# A nanobody on the helices and loops of a LuxR-type domain

The surface this nanobody covers is built from helices and their adjoining loops, and it mixes exposed aromatic and aliphatic side chains with charged ones. It belongs to an HTH luxR-type domain-containing protein from Pseudomonadota. Every structure and binding effect described here is computed rather than measured.

Target sequence: MTFVTHNILSAREQECLVWAAHGKTSWETGVILGISERTVNFHLQNACRKLRVNGRRAAILLAMHRRLIHPLPPWHGADMPASRHHSAMPA

Starting nanobody: EVQLVESGGGLVQPGGSLTLSCAASGSSISGYALAWYRQAPGKKRELVAGISAGGTKSYMDSVKGRFTISRDNAKNSVYLQMNSLRAEDTAVYYCAAYALTGSGYFYIYWGQGTLVTVSS

Modelled complex:
Amino acid sequence: MTFVTHNILSAREQECLVWAAHGKTSWETGVILGISERTVNFHLQNACRKLRVNGRRAAILLAMHRRLIHPLPPWHGADMPASRHHSAMPA
Amino acid sequence: EVQLVESGGGLVQPGGSLTLSCAASGSSISGYALAWYRQAPGKKRELVAGISAGGTKSYMDSVKGRFTISRDNAKNSVYLQMNSLRAEDTAVYYCAAYALTGSGYFYIYWGQGTLVTVSS
């Protein structure tokens, strides 16, 4: 049974943390979301404040632990196209 | 599913210009953020320029004023105009498209790359 809980993170804060969890810099995240790097950093700082942690790494880990963000696979192989191009390069 | 194919790479002298093109197929790019990355031998891949779904452009510092990213959603394509090329711009250039699903997953679609060589 799940009781109604309020995610203390705004939608933008969640999005910024998700991309940070995937190893994206704030300027890369800004490109993806169509907002400035400074605005991304503002959202990440707010997330850190709301979670009462220092630093975005701690914010990512705590947000994942408390299920405030859902950044990742591996339960999601069906979301990956068969094309070798979509994930072959990064890393 | 989106497939990306880059073109326009080649050999160019310092100070020269090239236009890179990236043609997408399989889906419309209109909902995607798009980017150009590059990777020089022995270096990590780096983000060069990006353009959001809404058209907001961003550039790495070393290319500002020399490179221009653009998108043409009707042609399902993204471009990188490169002017005043320098030897340090030599790299394989990759087109990328970013998608984030409503379930919190994301995809990065990559092209196969196009080589740009800036040499005398």

Numbering is sequential along each chain and follows no antibody scheme. Target residues are labelled as such, and all others belong to the binder.

At the start, framework residues Y37, L47 and M60, with S58 of CDR2, cover target W27 and E28, while A33 of CDR1 rests on target I32. CDR3 lies across target W19 and H22 and reaches toward the target's C-terminal segment. Each variant is compared with the parent sequence, meaning the best design so far, and its substitutions are carried forward only if it ranks better.

## CDR3 and the face of CDR2

I108E, in CDR3, ranks far better and becomes the parent sequence. The isoleucine only grazes target K24, whereas the glutamate forms a salt bridge with it. The pose adjusts, bringing Y98 against the same lysine, Y37 against target E28 and S58 against target V31, while Y107 leaves target M80. Giving the lysine a partner of opposite charge is the likely source of the gain.

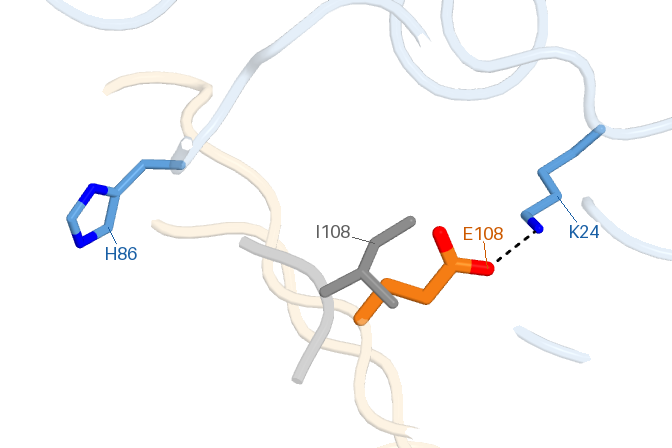
I108E beside target K24 and H86, with the old side chain gray, the new one orange and the target's residues blue. Dashes in these pictures mark polar contacts in a single prediction; the text goes by what most predictions agree on, which may be fewer bonds.

S52G/S103G ranks worse. In CDR2, S52 skims target V31 through G34, and glycine stays near only the valine. In CDR3, either residue at 103 just brushes target H70. The binder shifts, parting T56 from target G34 and S58 from target V31. Added backbone flexibility may loosen the loops, though neither glycine is tested alone.

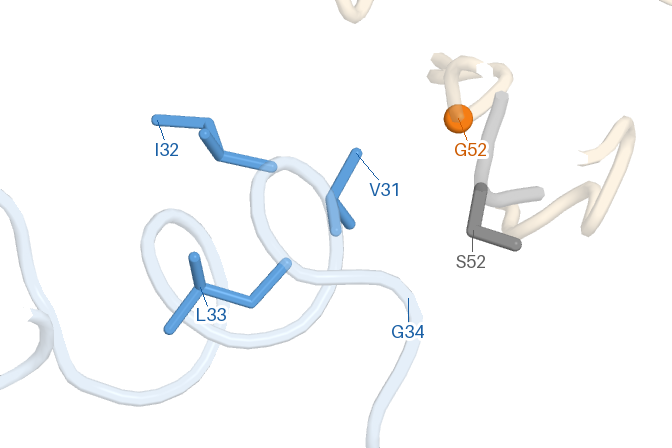
S52G with target V31, I32, L33 and G34.

The pair S58I/Y107T ranks far worse than the parent sequence. Isoleucine keeps the serine's packing on target W27 and V31 and adds target G34. In CDR3, threonine gives up the tyrosine's contact with target H86 and scarcely reaches target W19. The lost aromatic packing or the accompanying change of pose could be responsible.

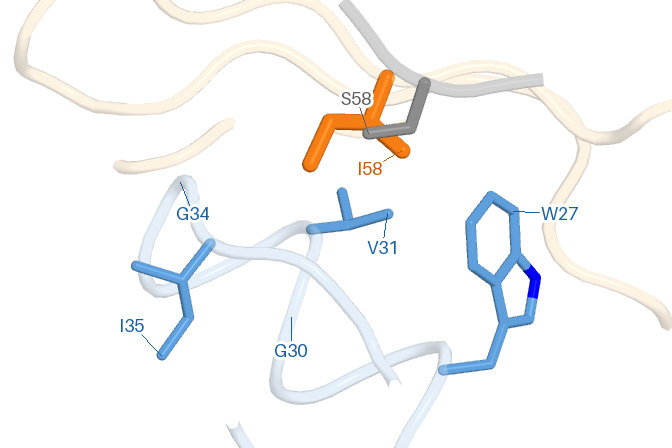
S58I with target W27, V31, G34 and their neighbours.

With G104Q/F106P, both in CDR3, the design ranks better, and this becomes the parent sequence. Where glycine makes almost no contact, glutamine hydrogen-bonds to target Q14 and to the backbone of target L68 and H70. Proline retains the phenylalanine's partners, target W19 and H22, and also meets target V18 and P71. In the new pose, S103 hydrogen-bonds to target E15 and Y105 lies on target H70. Proline may stiffen the loop in a shape that suits this surface, but the two contributions cannot be separated.

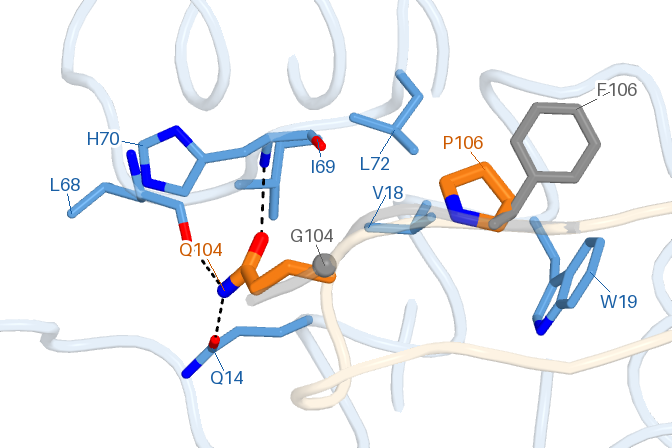
G104Q/F106P with target Q14, V18, W19, L68 and H70, the old binder laid onto the new pose.

G50Y, in CDR2, ranks far worse. The glycine sits just within reach of target V31, and the variant yields no reliable pose from which to read new contacts. Probably the target helix passes too close to leave room for a ring.

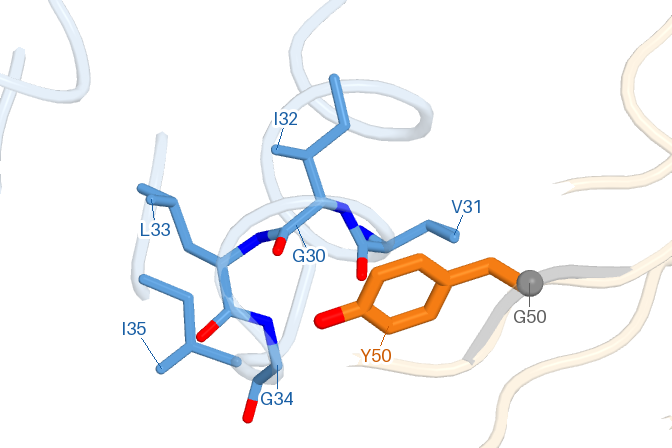
G50Y with target G30 through I35, the variant laid onto the earlier design's pose.

S58K leaves the ranking about the same. Lysine extends the serine's contacts with target W27 and V31 to target G30, G34 and I35. Meanwhile the pose moves, breaking the hydrogen bonds from S103 to target E15 and from E108 to target H22. The gains and losses may cancel.

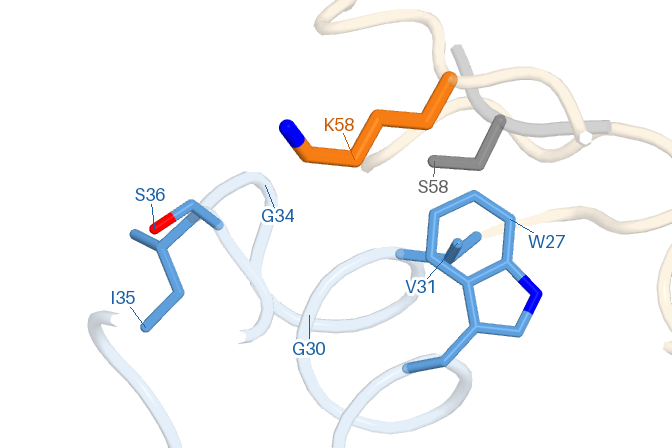
S58K with target W27, G30, V31, G34 and I35.

## Around target W19 and K24

S52L/S103W/E108Y ranks far worse, and no dependable pose emerges. The substitutions remove the serine that bonds to target E15 and the glutamate that engages target H22 and K24, while adding bulk beside target V31 through G34. Loss of the salt bridge is a plausible cause, although crowding at either other site could contribute.

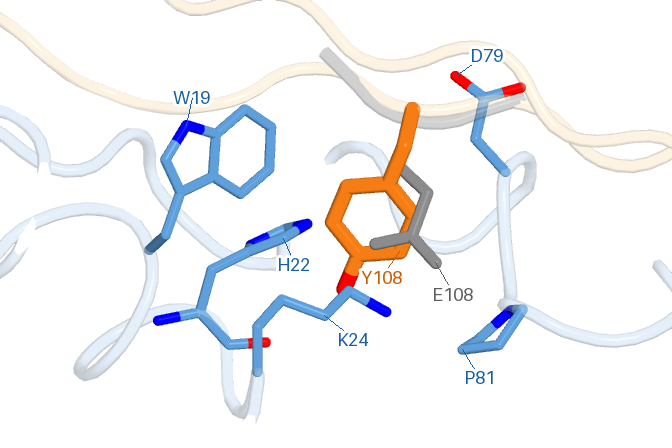
E108Y with target W19, H22 and K24, the variant laid onto the earlier design's pose.

A99F, in CDR3, ranks about level with the parent sequence. Phenylalanine, like alanine, only brushes target W19, so the ring finds little to cover. A shift brings Y105 onto target P71 and costs the hydrogen bonds from S103 to target E15 and from Q104 to target Q14.

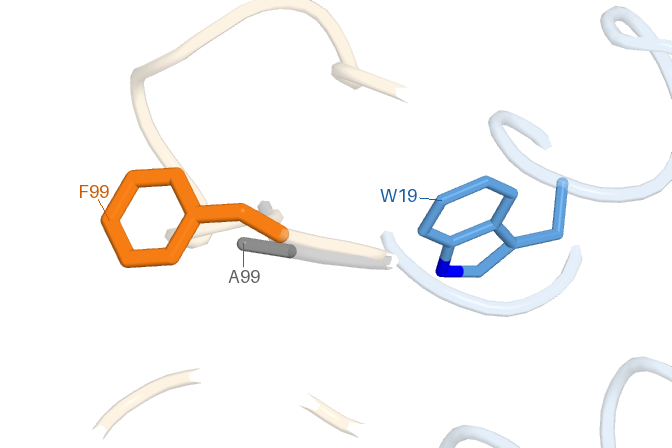
A99F beside target W19.

The variant T56D/S103N/E108T ranks worse. Aspartate loosens the packing of position 56 on target G34, and asparagine at 103 loses the bond to target E15. Threonine at 108 still hydrogen-bonds to target K24, but lacks the salt bridge and the bond to target H22. A neutral partner may serve the lysine less well than a carboxylate, though the other losses confound the comparison.

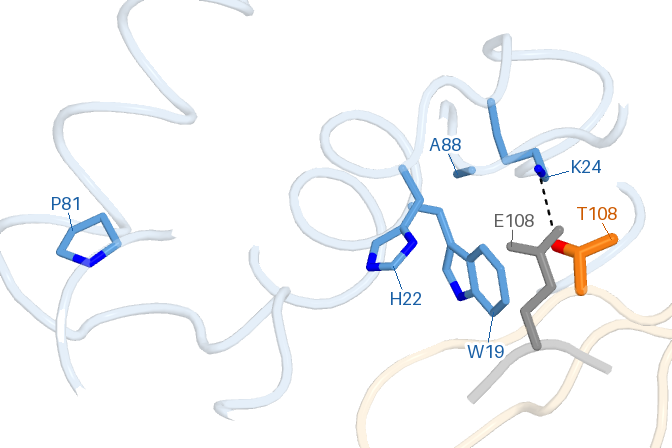
E108T with target W19, H22 and K24.

G50M/L100I/Y105V ranks far worse. Methionine presses on target E28, V31 and I32, where glycine hardly touches the helix. Isoleucine at 100 keeps target E15 and W19 but drops target V18, and position 105 trades target H70 for target P73. Both L47 and S58 lose target V31, and T56 loses target G34. Together with G50Y, this suggests that bulk at 50 pushes its neighbours off the target.

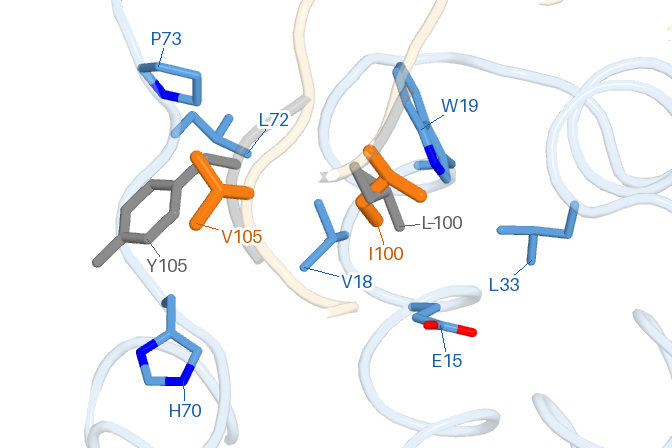
L100I and Y105V with target E15, V18, W19, H70 and P73.

## The turn at target G34 and the CDR3 flank

For S52M/T56S, the ranking is far worse. Methionine turns the serine's glancing approach into packing on target V31 and G34, while the smaller residue at 56 loses its hold on that glycine. The shifted binder also separates S58 from target V31 and S103 from target E15. The longer side chain may make its contacts at the expense of existing ones.

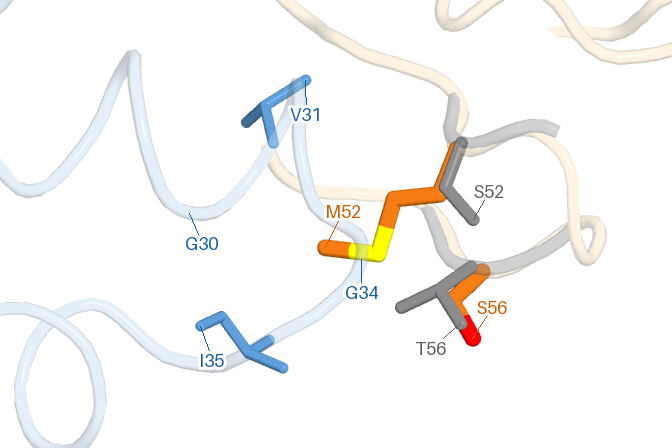
S52M/T56S with target G30, V31, G34 and I35, the old binder laid onto the new pose.

S52Y ranks worse. Tyrosine lies against target I32, L33 and G34, which serine only skims, but T56 and S58 again lose target G34 and V31, respectively. Because the substitution stands alone, it is the clearest sign that a large residue at 52 disturbs the fit of CDR2.

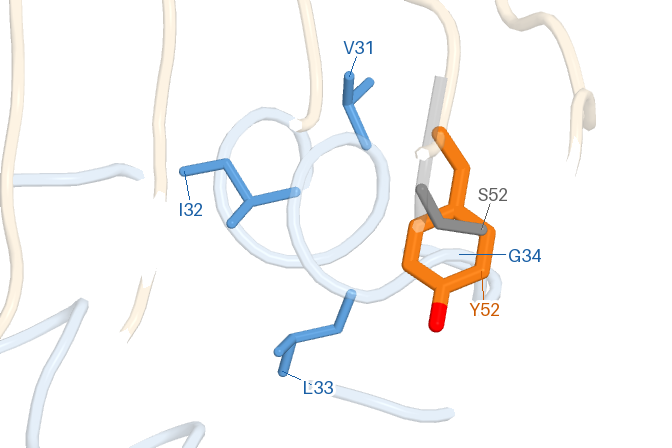
S52Y with target V31, I32, L33 and G34.

Combining T56H with P106Y gives a variant that ranks worse. Histidine preserves the contact with target G34. Tyrosine covers target W19 and H22, as the earlier phenylalanine does, but misses the proline's contacts with target V18 and P71. Y105 also leaves target H70, and E108 loses its bond to target H22. The pattern fits a preference for proline at 106, without excluding a cost at 56.

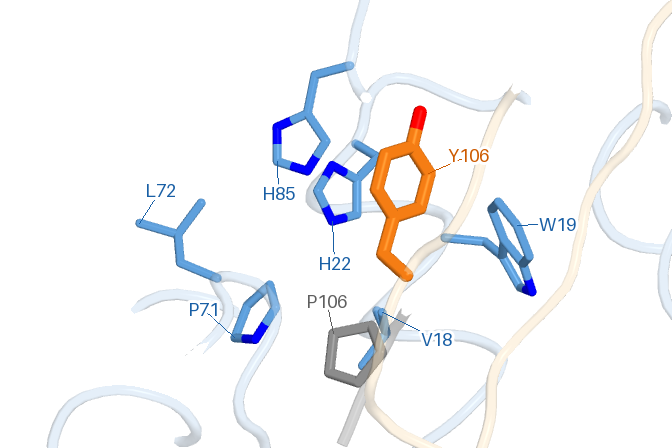
P106Y with target V18, W19, H22 and P71.

Y107I makes little difference to the ranking. In this parent sequence the tyrosine only grazes target W19, and isoleucine does likewise, so the ring appears dispensable. Contacts from L100 and S103 to target E15, and from S58 to target V31, lapse without evident penalty.

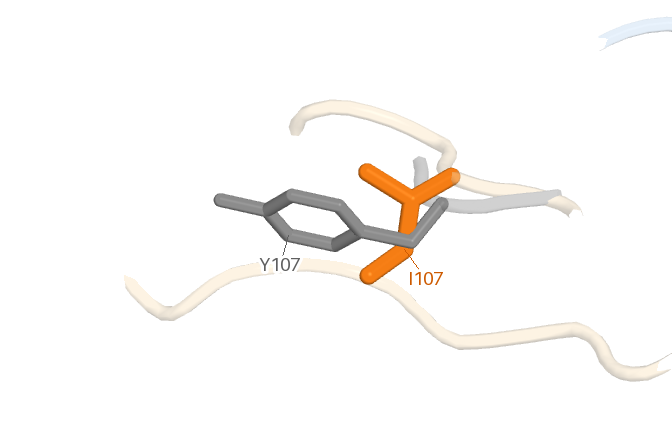
Y107I, with the old binder laid onto the new pose and no target residue close enough to be drawn.

S52A ranks about the same as the parent sequence. Alanine reproduces the serine's light touch on target V31 through G34, and the other contacts hold. Small size seems to matter more here than the hydroxyl.

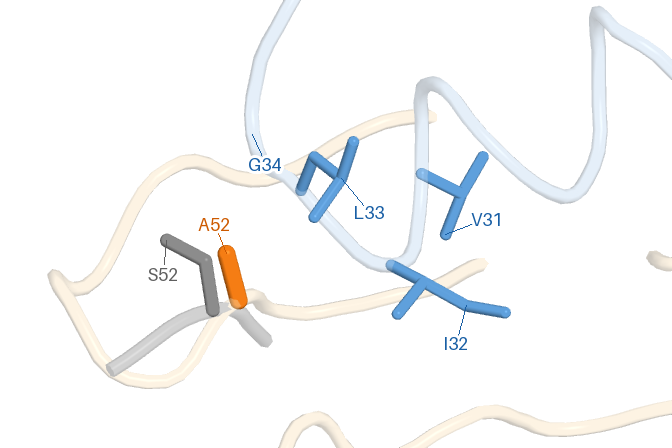
S52A with target V31, I32, L33 and G34.

## CDR3 between the helices and the proline-rich loop

After Y105W, the ranking is essentially unchanged. Tyrosine rests on target H70, whereas tryptophan spreads over target P71 through P74 and R84. Y107 gains a hydrogen bond to that arginine, and S103 loses target E15. The broader contact brings no clear gain in predicted binding.

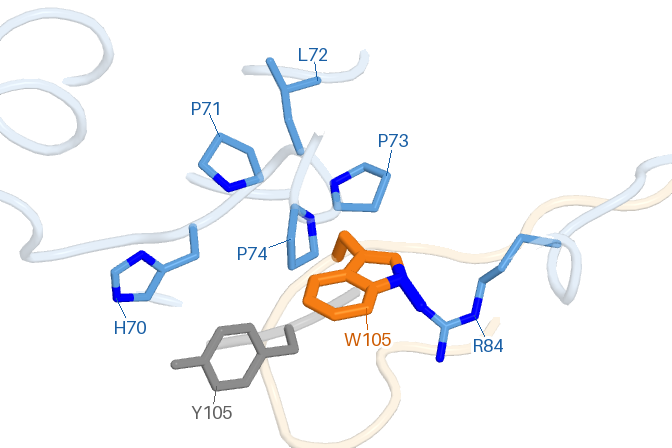
Y105W with target H70 through P74 and R84.

I51L/Y98F/S103H ranks on a par with the parent sequence. Position 51 in CDR2 loses only a faint contact with target V31. Phenylalanine at 98 covers target W19, K24 and I32 just as tyrosine does, and histidine takes over the serine's hydrogen bond to target E15. The preserved contacts probably explain the even result.

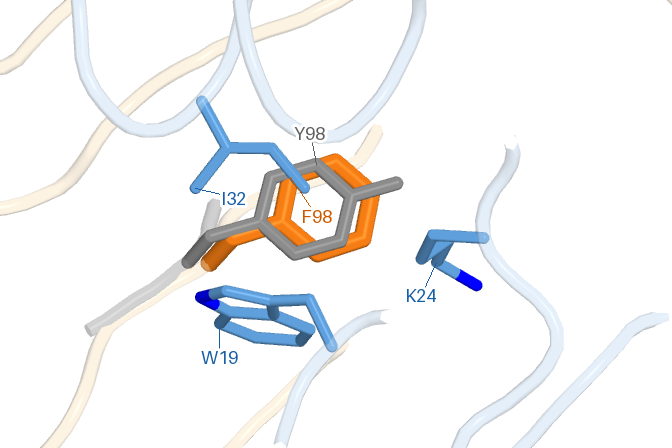
Y98F with target W19, K24 and I32.

Y98F/Q104G/Y107L ranks better and is carried forward. F98 keeps the tyrosine's packing on target W19, K24 and I32, and position 107 remains at the fringe of target W19. Returning 104 to glycine removes the hydrogen bonds to target Q14, L68 and H70. As the pose shifts, S103 leaves target E15 and Y105 leaves target H70. These contacts do not explain the improvement, and no single substitution can be credited.

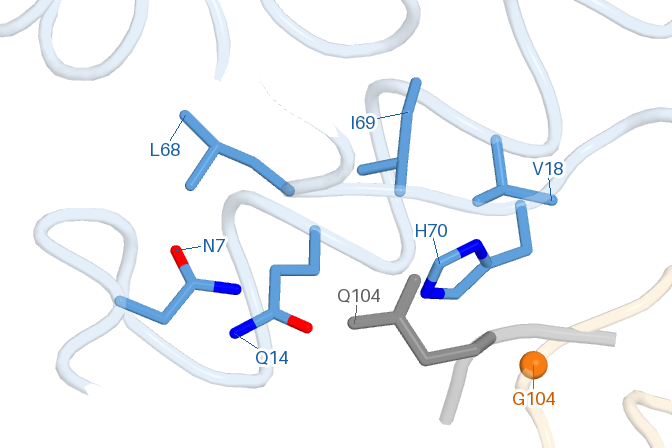
Q104G with target Q14, V18, L68, I69 and H70.

## The whole interface

The Y98F/Q104G/Y107L variant is the best overall. It differs from the start by Y98F/F106P/Y107L/I108E, ranks far better than that design, and has a confidently predicted interface.

Final nanobody: EVQLVESGGGLVQPGGSLTLSCAASGSSISGYALAWYRQAPGKKRELVAGISAGGTKSYMDSVKGRFTISRDNAKNSVYLQMNSLRAEDTAVYYCAAFALTGSGYPLEYWGQGTLVTVSS

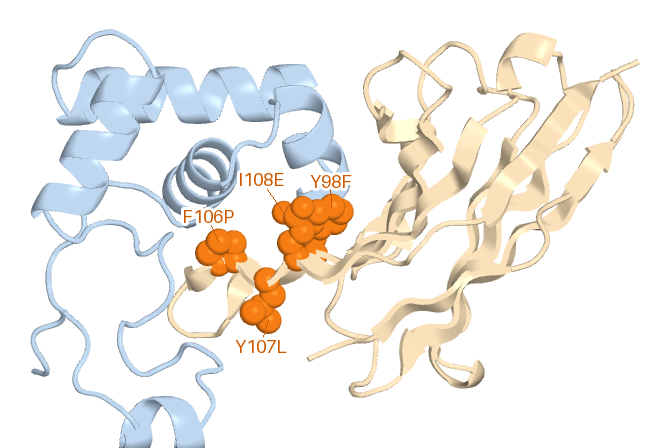
The final complex, with the target pale blue, the binder pale orange and the side chains that differ from the start as orange spheres.

The predictions favor a charge pair beside a largely nonpolar patch. The best-supported feature is glutamate at 108, which pairs with target K24 and hydrogen-bonds to target H22. Nearby, an aromatic ring at 98, leucine at 100 and proline at 106 gather around target W19, although the evidence for each comes from combined substitutions. An aromatic residue at 105 covers the target's proline-rich loop. On the other side, Y37 hydrogen-bonds to target E28, while A33, L47, T56 and S58 fit against the stretch from target W27 to G34.

That fit appears to need small residues in CDR2, with glycine at 50 and serine or alanine at 52. Positions 99, 103 and 107 accept some variation, and hydrogen bonds from 103 and 104 appear optional. The predictions disfavor bulk at 50 or 52, even when it adds contacts of its own, and every variant that gives up the carboxylate at 108 ranks worse.